Substitutions in an antibody Fv modelled against SSC5D

The target is soluble scavenger receptor cysteine-rich domain-containing protein SSC5D, from Clupeocephala.

Target sequence, possibly a single domain: GKEWCLFWTRIWTLNIRLVNGISTCSGRVEVFRDGQWGTVFDDGWDLTDAAVVCREMGCGDAIEAIGGAYFGQGAGQIFMGSVNCLGNETILSACESRRKGMYDHSKDAGVICDRK

Starting Fv, numbered sequentially along its heavy (H:) and light (L:) chains: VH: EVQLQQSGPELVQPGASVKISCKTSGYPFDLLRIHWVKQSHGKSLEWIGGIQIYKDEISYKQSFKDKATLTVDKSSSTAYMELNSLTSEDSAVYYCATGNLAYWGQGTLVTVSA VL: DILLTQSPAILSVSPGERVSFSCRASQSVRNNLHWFQQRINGSPRLLIEYANSLKSGIPSRFSGSGSGTDFTLTINSVESEDIADYYCQQGYSYPLTFGSGTKLEIK

Folding the sequences together gives this model.
Amino acid sequence: GKEWCLFWTRIWTLNIRLVNGISTCSGRVEVFRDGQWGTVFDDGWDLTDAAVVCREMGCGDAIEAIGGAYFGQGAGQIFMGSVNCLGNETILSACESRRKGMYDHSKDAGVICDRK
Amino acid sequence: EVQLQQSGPELVQPGASVKISCKTSGYPFDLLRIHWVKQSHGKSLEWIGGIQIYKDEISYKQSFKDKATLTVDKSSSTAYMELNSLTSEDSAVYYCATGNLAYWGQGTLVTVSA
Amino acid sequence: DILLTQSPAILSVSPGERVSFSCRASQSVRNNLHWFQQRINGSPRLLIEYANSLKSGIPSRFSGSGSGTDFTLTINSVESEDIADYYCQQGYSYPLTFGSGTKLEIK
């Protein structure tokens, strides 16, 4: 019923977050994997990918995909690179990607979503 | 939310130039990608080009490379498109758009008189 | 350039009918195909992005389907306010391109 749907959605935790943005719906994209937060590399990072992130965050439409660590460098592992979303995925982790073996955060990816 | 306000209609003579403005608000201008689109009367939409502002990265459709010039003024959060050497074939409504074409200006009618 | 072919050029239907708009790309655009509505004297309005993702604020009677080269926009039950031109647009590669449009008329 309605009560159970609300309870279920409240306990479901997101495996992504937006950090150091101008609002809660913008910032560096970080992903939770292997018990820790890491970042996304900006190679091939585009509006198609940003749309998936904004939708997963409940942040409406994507305005722009941002790279070059515009929202600051993160830390930890770079869990996703060469991200190649189709655009209609419900979560970022469902998009095609490759894990990067590098730790240079000068190319950390971010997004700007329409919802503030 | 992102808003785009375009300059008003233009009536110009053949051979002249026109510069259309697109003032944005609602998000940092530097982070936007602005597209320009032409629509001739009774015809479909035709992409002219676009500019990713923080990268200063400009792309043009080949047929518009010698017709249109895209510029920006960051201090006024305004994008511009200049059309040169106007002919009757340039008479159209011109739009600016951003957010992967989700947000559009109201359009600017350019009429090139005979 | 990726050519988008829309058919038919004109759809004439009665209120309440289900209508479908076709868009075929000259090469695969994967899911990077979008649908716009344009009413007379209006700016284009994005309805569906990435083949089937309904934009916020767009009525649920609109839906999209397809991938690769063949795409369909559907209005489940046409209303008078849906009188407009409808365009598909691909964002897969530059130059961005639009279809020639389908005009929806209410008879």

All structures and outcomes here are predictions from a structural model, and none has been verified by measurement.

The first mutant, H:Q52Y/L:K55L, is predicted to perform worse against the target than the starting Fv, which serves as the baseline. H:Gln52 only grazes target Glu64, while L:Lys55 forms a salt bridge with target Asp61. The mutant cannot be placed reliably on the target. Leucine has no charge to pair with Asp61, and tyrosine may be too bulky beside Glu64, but the two effects cannot be separated. Neither substitution is kept.

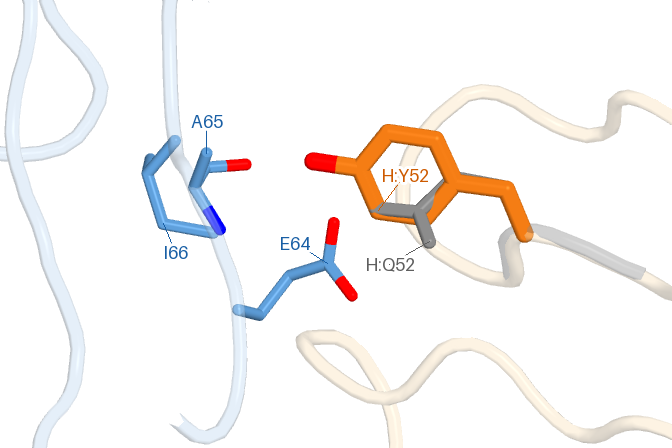
H:Q52Y laid onto the baseline pose, with the old side chain in gray, the new one in orange and target Glu64, Ala65 and Ile66 in blue. Here and below, any dashes link polar atoms that lie close in one sampled model; the description keeps to bonds found in a majority of the models.

The predicted effect of L:R30W, in CDR-L1, is that binding gets weaker. L:Arg30 hydrogen-bonds to target Asn84, and with tryptophan the model finds no dependable binding arrangement. A rigid indole probably cannot stand in for arginine's flexible, polar reach. The arginine stays.

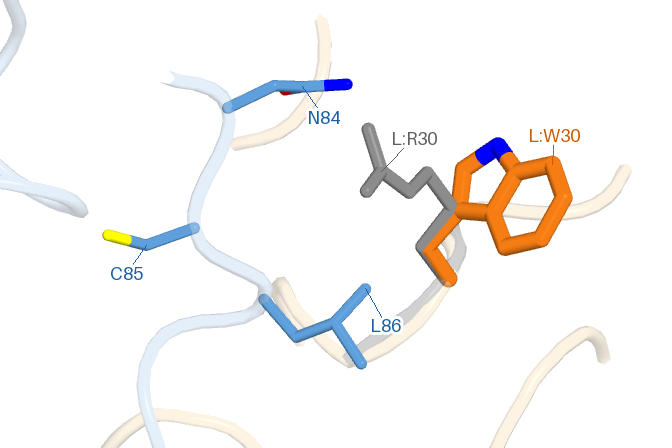
L:R30W laid onto the baseline pose, near target Asn84, Cys85 and Leu86.

With H:N100W in CDR-H3, the binder's hold on the target is expected to loosen. H:Asn100 rests against target Leu47. A leucine neighbour might seem to invite a hydrophobic ring, but the mutant's placement is uncertain, perhaps because there is too little room for one. The baseline is unchanged.

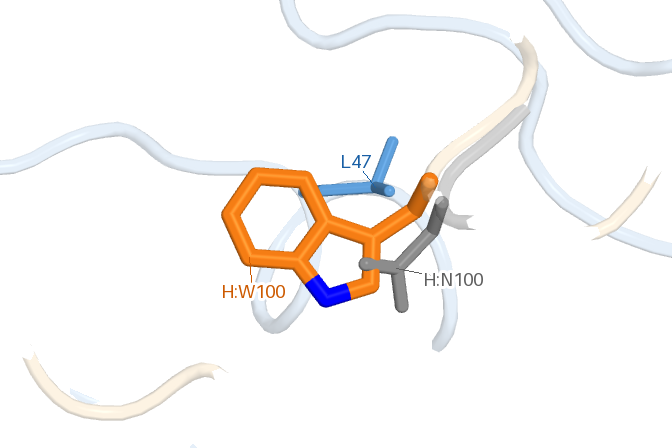
H:N100W beside target Leu47.

Against the target, the H:G99S form is predicted to perform better than the baseline. The CDR-H3 glycine makes only glancing contact with target Ala62 and Ile63, whereas serine hydrogen-bonds to target Glu64. Next door, H:Asn100 gains a hydrogen bond to the backbone of target Ala62, although L:Tyr50 loses its hydrogen bonding to target Thr48. A small hydroxyl side chain seems to reach this strand of the target without crowding it. The mutant becomes the baseline.

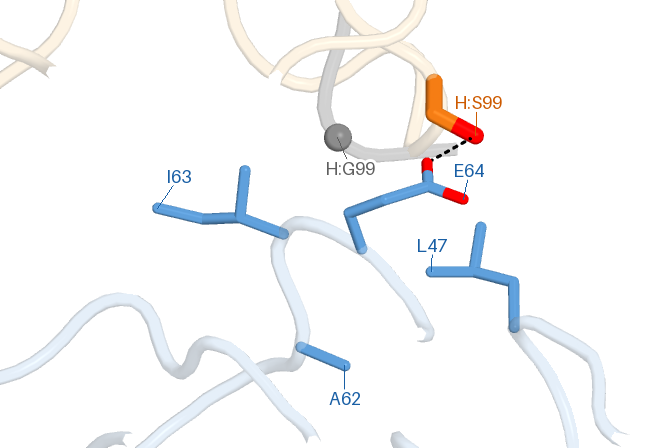
H:G99S with target Leu47, Ala62, Ile63 and Glu64.

The predicted effect of H:L31I, in CDR-H1, is that binding gets weaker. Leucine and isoleucine both lie against target Tyr70 and Ile112. The mutant even adds contact between H:Asp30 and target Tyr70, and restores a hydrogen bond from L:Tyr50 to the backbone of target Thr48. The contacts do not explain the decline, and leucine is retained.

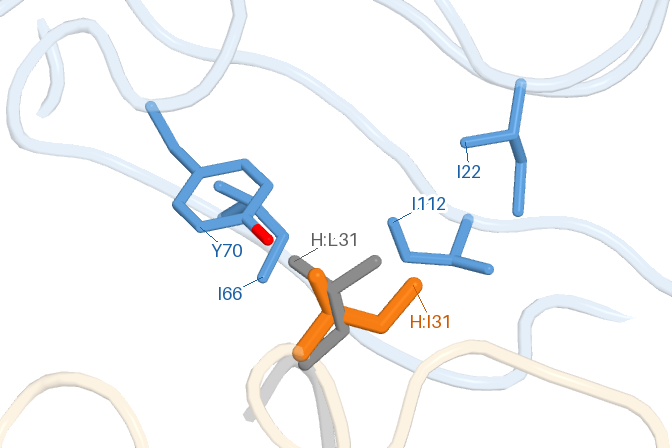
H:L31I among target Ile22, Ile66, Tyr70 and Ile112.

Once H:Q52H is present, the modelled hold on the target loosens sharply. In the current baseline, this CDR-H2 glutamine hydrogen-bonds to target Glu64 and to the backbone of target Ala65. The histidine mutant yields no trustworthy complex. Its shorter, stiffer side chain may be unable to reach the same partners, and the substitution is dropped.

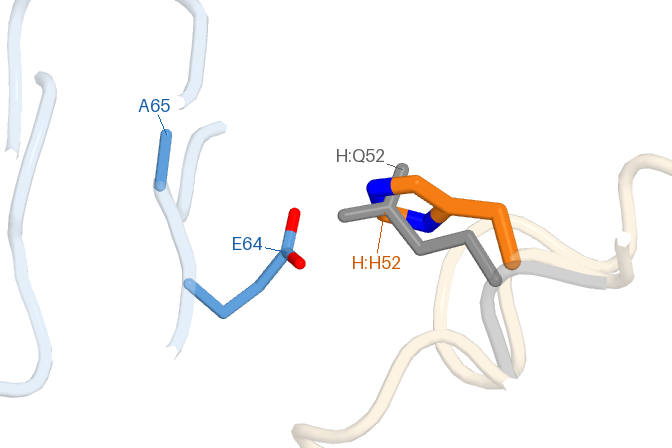
H:Q52H laid onto the baseline pose, beside target Glu64 and Ala65.

The H:N100H form is predicted to perform far worse than the baseline. H:Asn100 now sits against target Ala62 and hydrogen-bonds to its backbone, and with histidine the model no longer settles on a clear binding mode. Together with the tryptophan result, this suggests that the site suits a compact amide better than a ring. Asparagine stays.

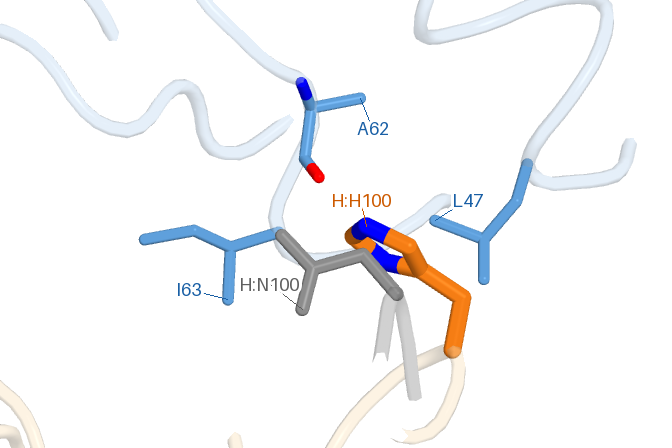
H:N100H near target Leu47, Ala62 and Ile63.

The expected effect of H:L32N/H:S99H is that binding weakens. H:Leu32, in CDR-H1, brushes target Ile63, and asparagine there finds no lasting partner. H:His99 leans on Ile63 but gives up serine's hydrogen bond to target Glu64. Elsewhere, H:Tyr27 and H:Pro28 lose hydrophobic contacts, H:Asn100 loses its bond to the target backbone, and L:Glu49 approaches the like charge of target Asp114. A new hydrogen bond from L:Ser53 to target Asp61 apparently does not offset this rearrangement. Either substitution could be responsible, and both are discarded.

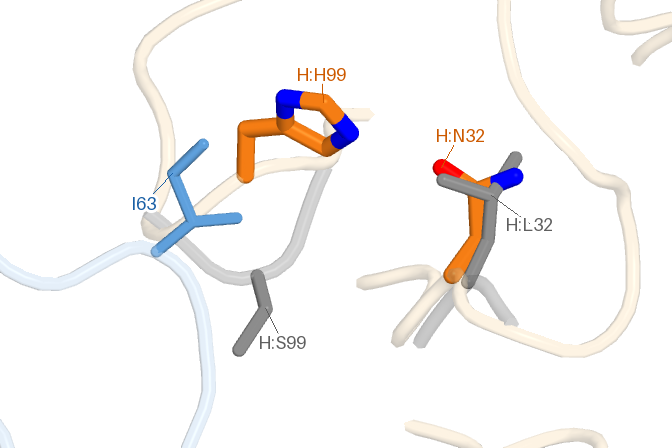
H:L32N/H:S99H at target Ile63, with the baseline binder laid onto the mutant's pose.

Provided H:Q52R/L:S53R is present, the binder's hold is predicted to tighten. H:Arg52 keeps the hydrogen bond to the backbone of target Ala65 and forms a salt bridge with target Glu64, where glutamine offers a neutral hydrogen bond. In CDR-L2, L:Ser53 has no consistent contact, but L:Arg53 lies along target Arg55 and Asn88 and bonds to the Asn88 backbone, despite the like charge of Arg55. Meanwhile, H:Ser99 switches its hydrogen bond from Glu64 to the backbone of target Ile63, and H:Asn100 loses its bond to target Ala62. Both arginines plausibly help through their reach, though neither is tested alone. The pair enters the baseline.

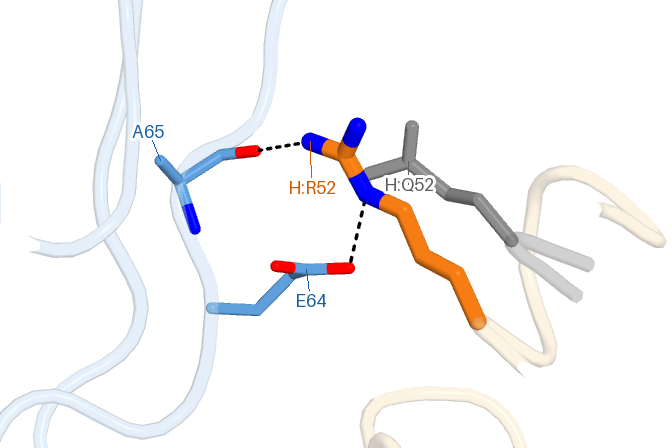
H:Q52R with target Glu64 and Ala65.

Against the target, the L:N31R/L:N52S form is computed to perform far worse than the baseline. L:Asn31 in CDR-L1 touches target Leu86, while arginine lies against target Asn88 instead. In CDR-L2, L:Asn52 hydrogen-bonds to Asn88, and the shorter serine makes no stable contact. The heavy chain regains some hydrogen bonds but loses packing around target Ile63 and Glu64. Added bulk at L:31, lost reach at L:52 or both may shift the Fv. The baseline stands.

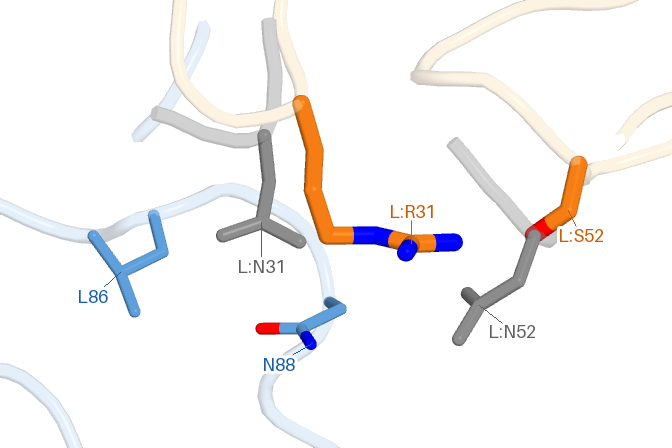
L:N31R/L:N52S near target Leu86 and Asn88.

The predicted effect of L:N31A is that binding gets stronger. Alanine preserves the contact with target Leu86, and a methyl group is plausibly a better neighbour for leucine than a polar amide. The smaller residue may also let CDR-L2 settle closer: the L:Tyr50 backbone gains a hydrogen bond to target Asn88, and L:Asn52 now nestles against that residue. H:Tyr54 loses its bond to the backbone of target Gly67. The substitution is carried forward.

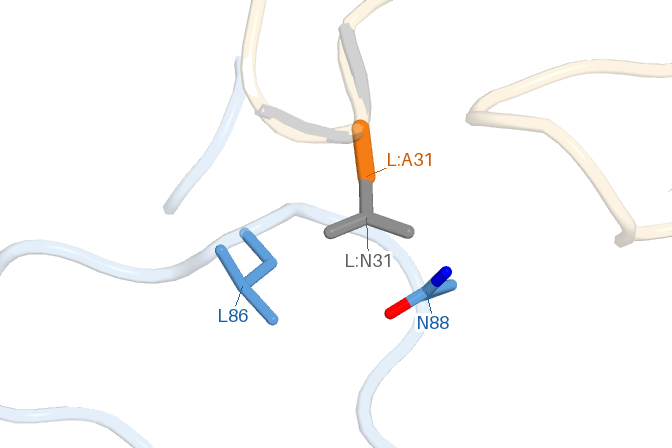
L:N31A beside target Leu86 and Asn88.

With L:Y50T, the hold on the target is expected to loosen greatly. This CDR-L2 tyrosine spans target Thr48 and Ala51 in a helix and Gly87 and Asn88 in a loop. Threonine scarcely reaches Thr48 and Gly87, so it probably leaves that surface uncovered. CDR-H1 picks up contacts with target Ile22 and Tyr70, but H:Tyr27 loses its hydrogen bond to the backbone of target Cys113. Tyrosine remains at L:50.

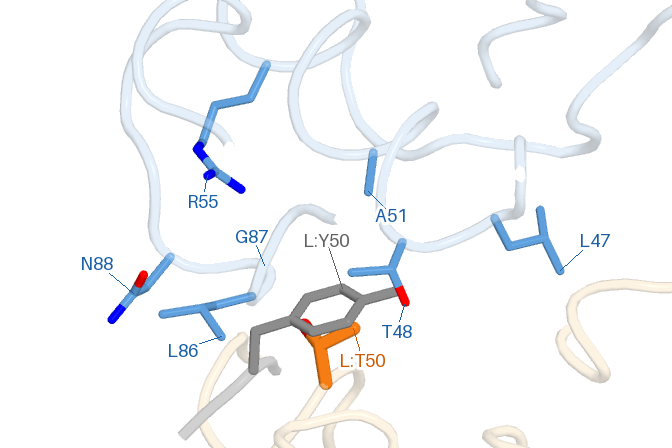
L:Y50T among target residues including Thr48, Ala51, Gly87 and Asn88.

The H:R52W/H:S99L form is predicted to perform far worse than the baseline. Tryptophan makes no persistent target contact, forfeiting arginine's salt bridge with Glu64 and its bond to the Ala65 backbone. H:Leu99 still touches target Ile63 but lacks the hydroxyl to bond to its backbone. The loss of these polar links probably outweighs a new salt bridge between L:Arg30 and target Glu96, although each substitution's share is unknown. Neither is adopted.

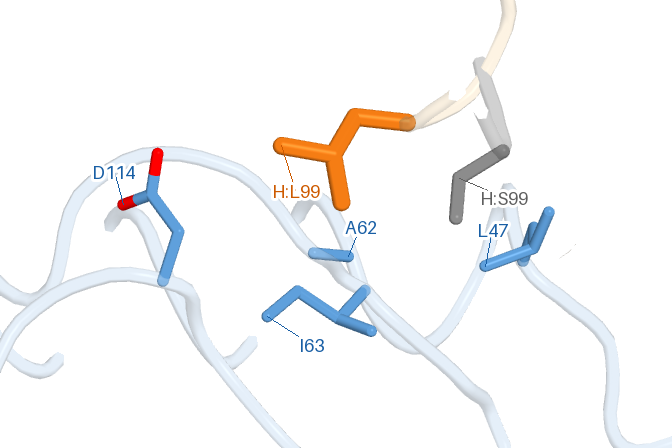
H:S99L with target Leu47, Ala62, Ile63 and Asp114.

The expected effect of L:N52D is that binding gets neither stronger nor weaker. Aspartate, close to asparagine in shape, keeps the contact with target Asn88 and adds a hydrogen bond to it, while H:Pro28 gains contact with target Ile22. The cost of partly burying a charge may cancel those gains. The baseline keeps asparagine.

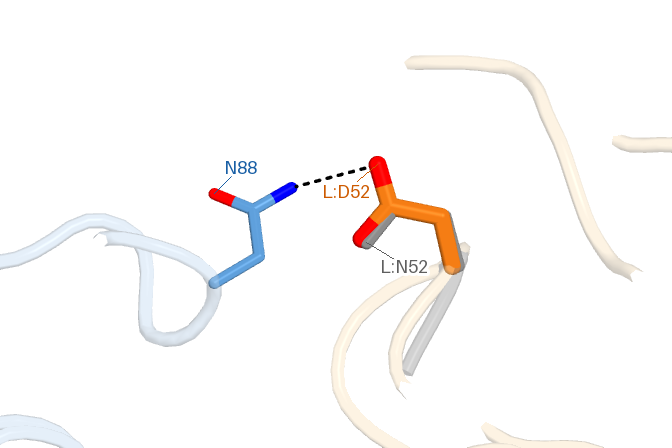
L:N52D beside target Asn88.

When H:R33Q/L:R53Y is present, the predicted hold loosens. H:Arg33, in CDR-H1, touches target Leu47 and forms a salt bridge with target Glu64. Glutamine stays against Glu64 with a neutral hydrogen bond and no longer reaches Leu47. L:Tyr53 lies against target Arg55 without charge repulsion, but loses arginine's hydrogen bonds to target Thr90 and the Asn88 backbone. Losses on either chain could account for the result, even though L:Tyr50 regains a bond to target Thr48. Both arginines stay.

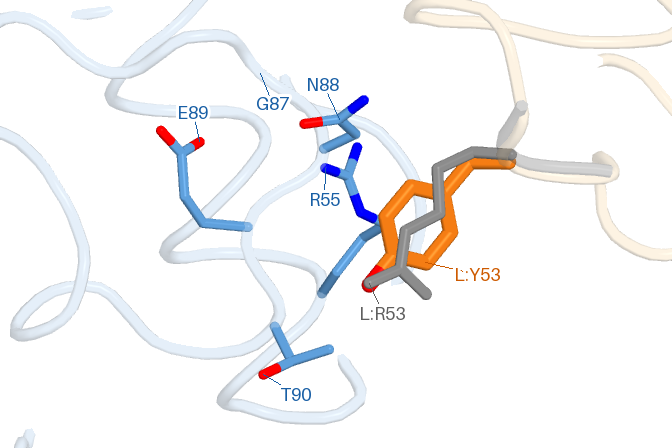
L:R53Y near target Arg55 and the stretch from Gly87 to Thr90.

Against the target, the L:V29I form is predicted to perform on a par with the baseline. Neither valine nor isoleucine at this CDR-L1 position is in regular contact with the target, so the extra carbon presumably matters little to the interface. The substitution is not taken up.

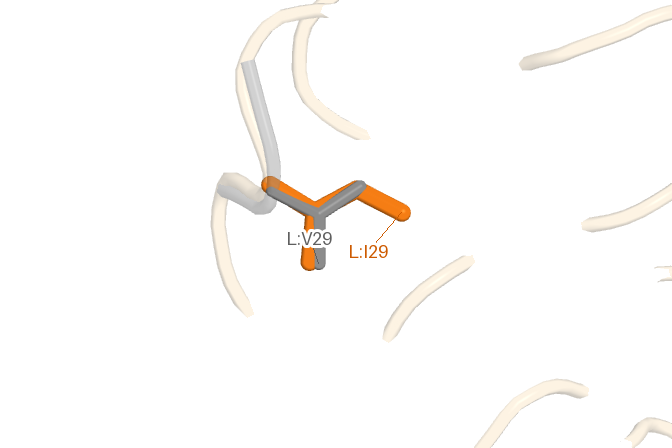
L:V29I, with no target residue close enough to be drawn.

The best design overall carries H:Q52R/H:G99S/L:N31A/L:S53R. It is predicted to perform far better than the starting Fv, and its interface is modelled with confidence.

Final Fv: VH: EVQLQQSGPELVQPGASVKISCKTSGYPFDLLRIHWVKQSHGKSLEWIGGIRIYKDEISYKQSFKDKATLTVDKSSSTAYMELNSLTSEDSAVYYCATSNLAYWGQGTLVTVSA VL: DILLTQSPAILSVSPGERVSFSCRASQSVRANLHWFQQRINGSPRLLIEYANRLKSGIPSRFSGSGSGTDFTLTINSVESEDIADYYCQQGYSYPLTFGSGTKLEIK

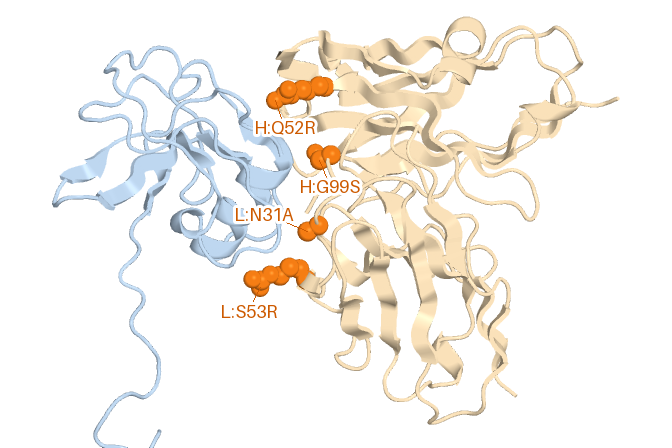
The whole final complex, with the target in pale blue, the binder in pale orange and the side chains that differ from the start as orange spheres.

On the heavy chain, the predictions favor positive charge and backbone hydrogen bonding along the target strand from Ile63 to Ile66. Arginines at H:33 and H:52 pair with Glu64, the latter also reaching the Ala65 backbone, and a small serine at H:99 bonds to the Ile63 backbone. Around them, H:Tyr27, H:Leu31 and H:Tyr54 cover the target's hydrophobic Ile63, Ile66 and Ile112, and H:Tyr103 bonds to target Asp114, though no substitution tests those tyrosines.

On the light chain, they favor a broad aromatic ring at L:50, between the target's Thr48 helix and Asn88 loop, and a small nonpolar residue at L:31 against target Leu86. Long, basic side chains supply further polar links: L:Arg30 to target Asn84, L:Arg53 to target Asn88 and Thr90, and L:Lys55 to target Asp61. Asparagine and aspartate serve about equally at L:52. The support for basic residues at H:33, H:52, L:53 and L:55 comes only from paired substitutions and is therefore less certain.

The predictions disfavor rings at H:52, H:100 and L:30, isoleucine at H:31, and shrinking L:Tyr50 to threonine. Larger residues at H:99 and L:31 also look unfavorable, although they appear only in double mutants. Overall, the modelled target prefers a binder that keeps its existing aromatic contacts and meets polar groups with side chains of matching length and charge.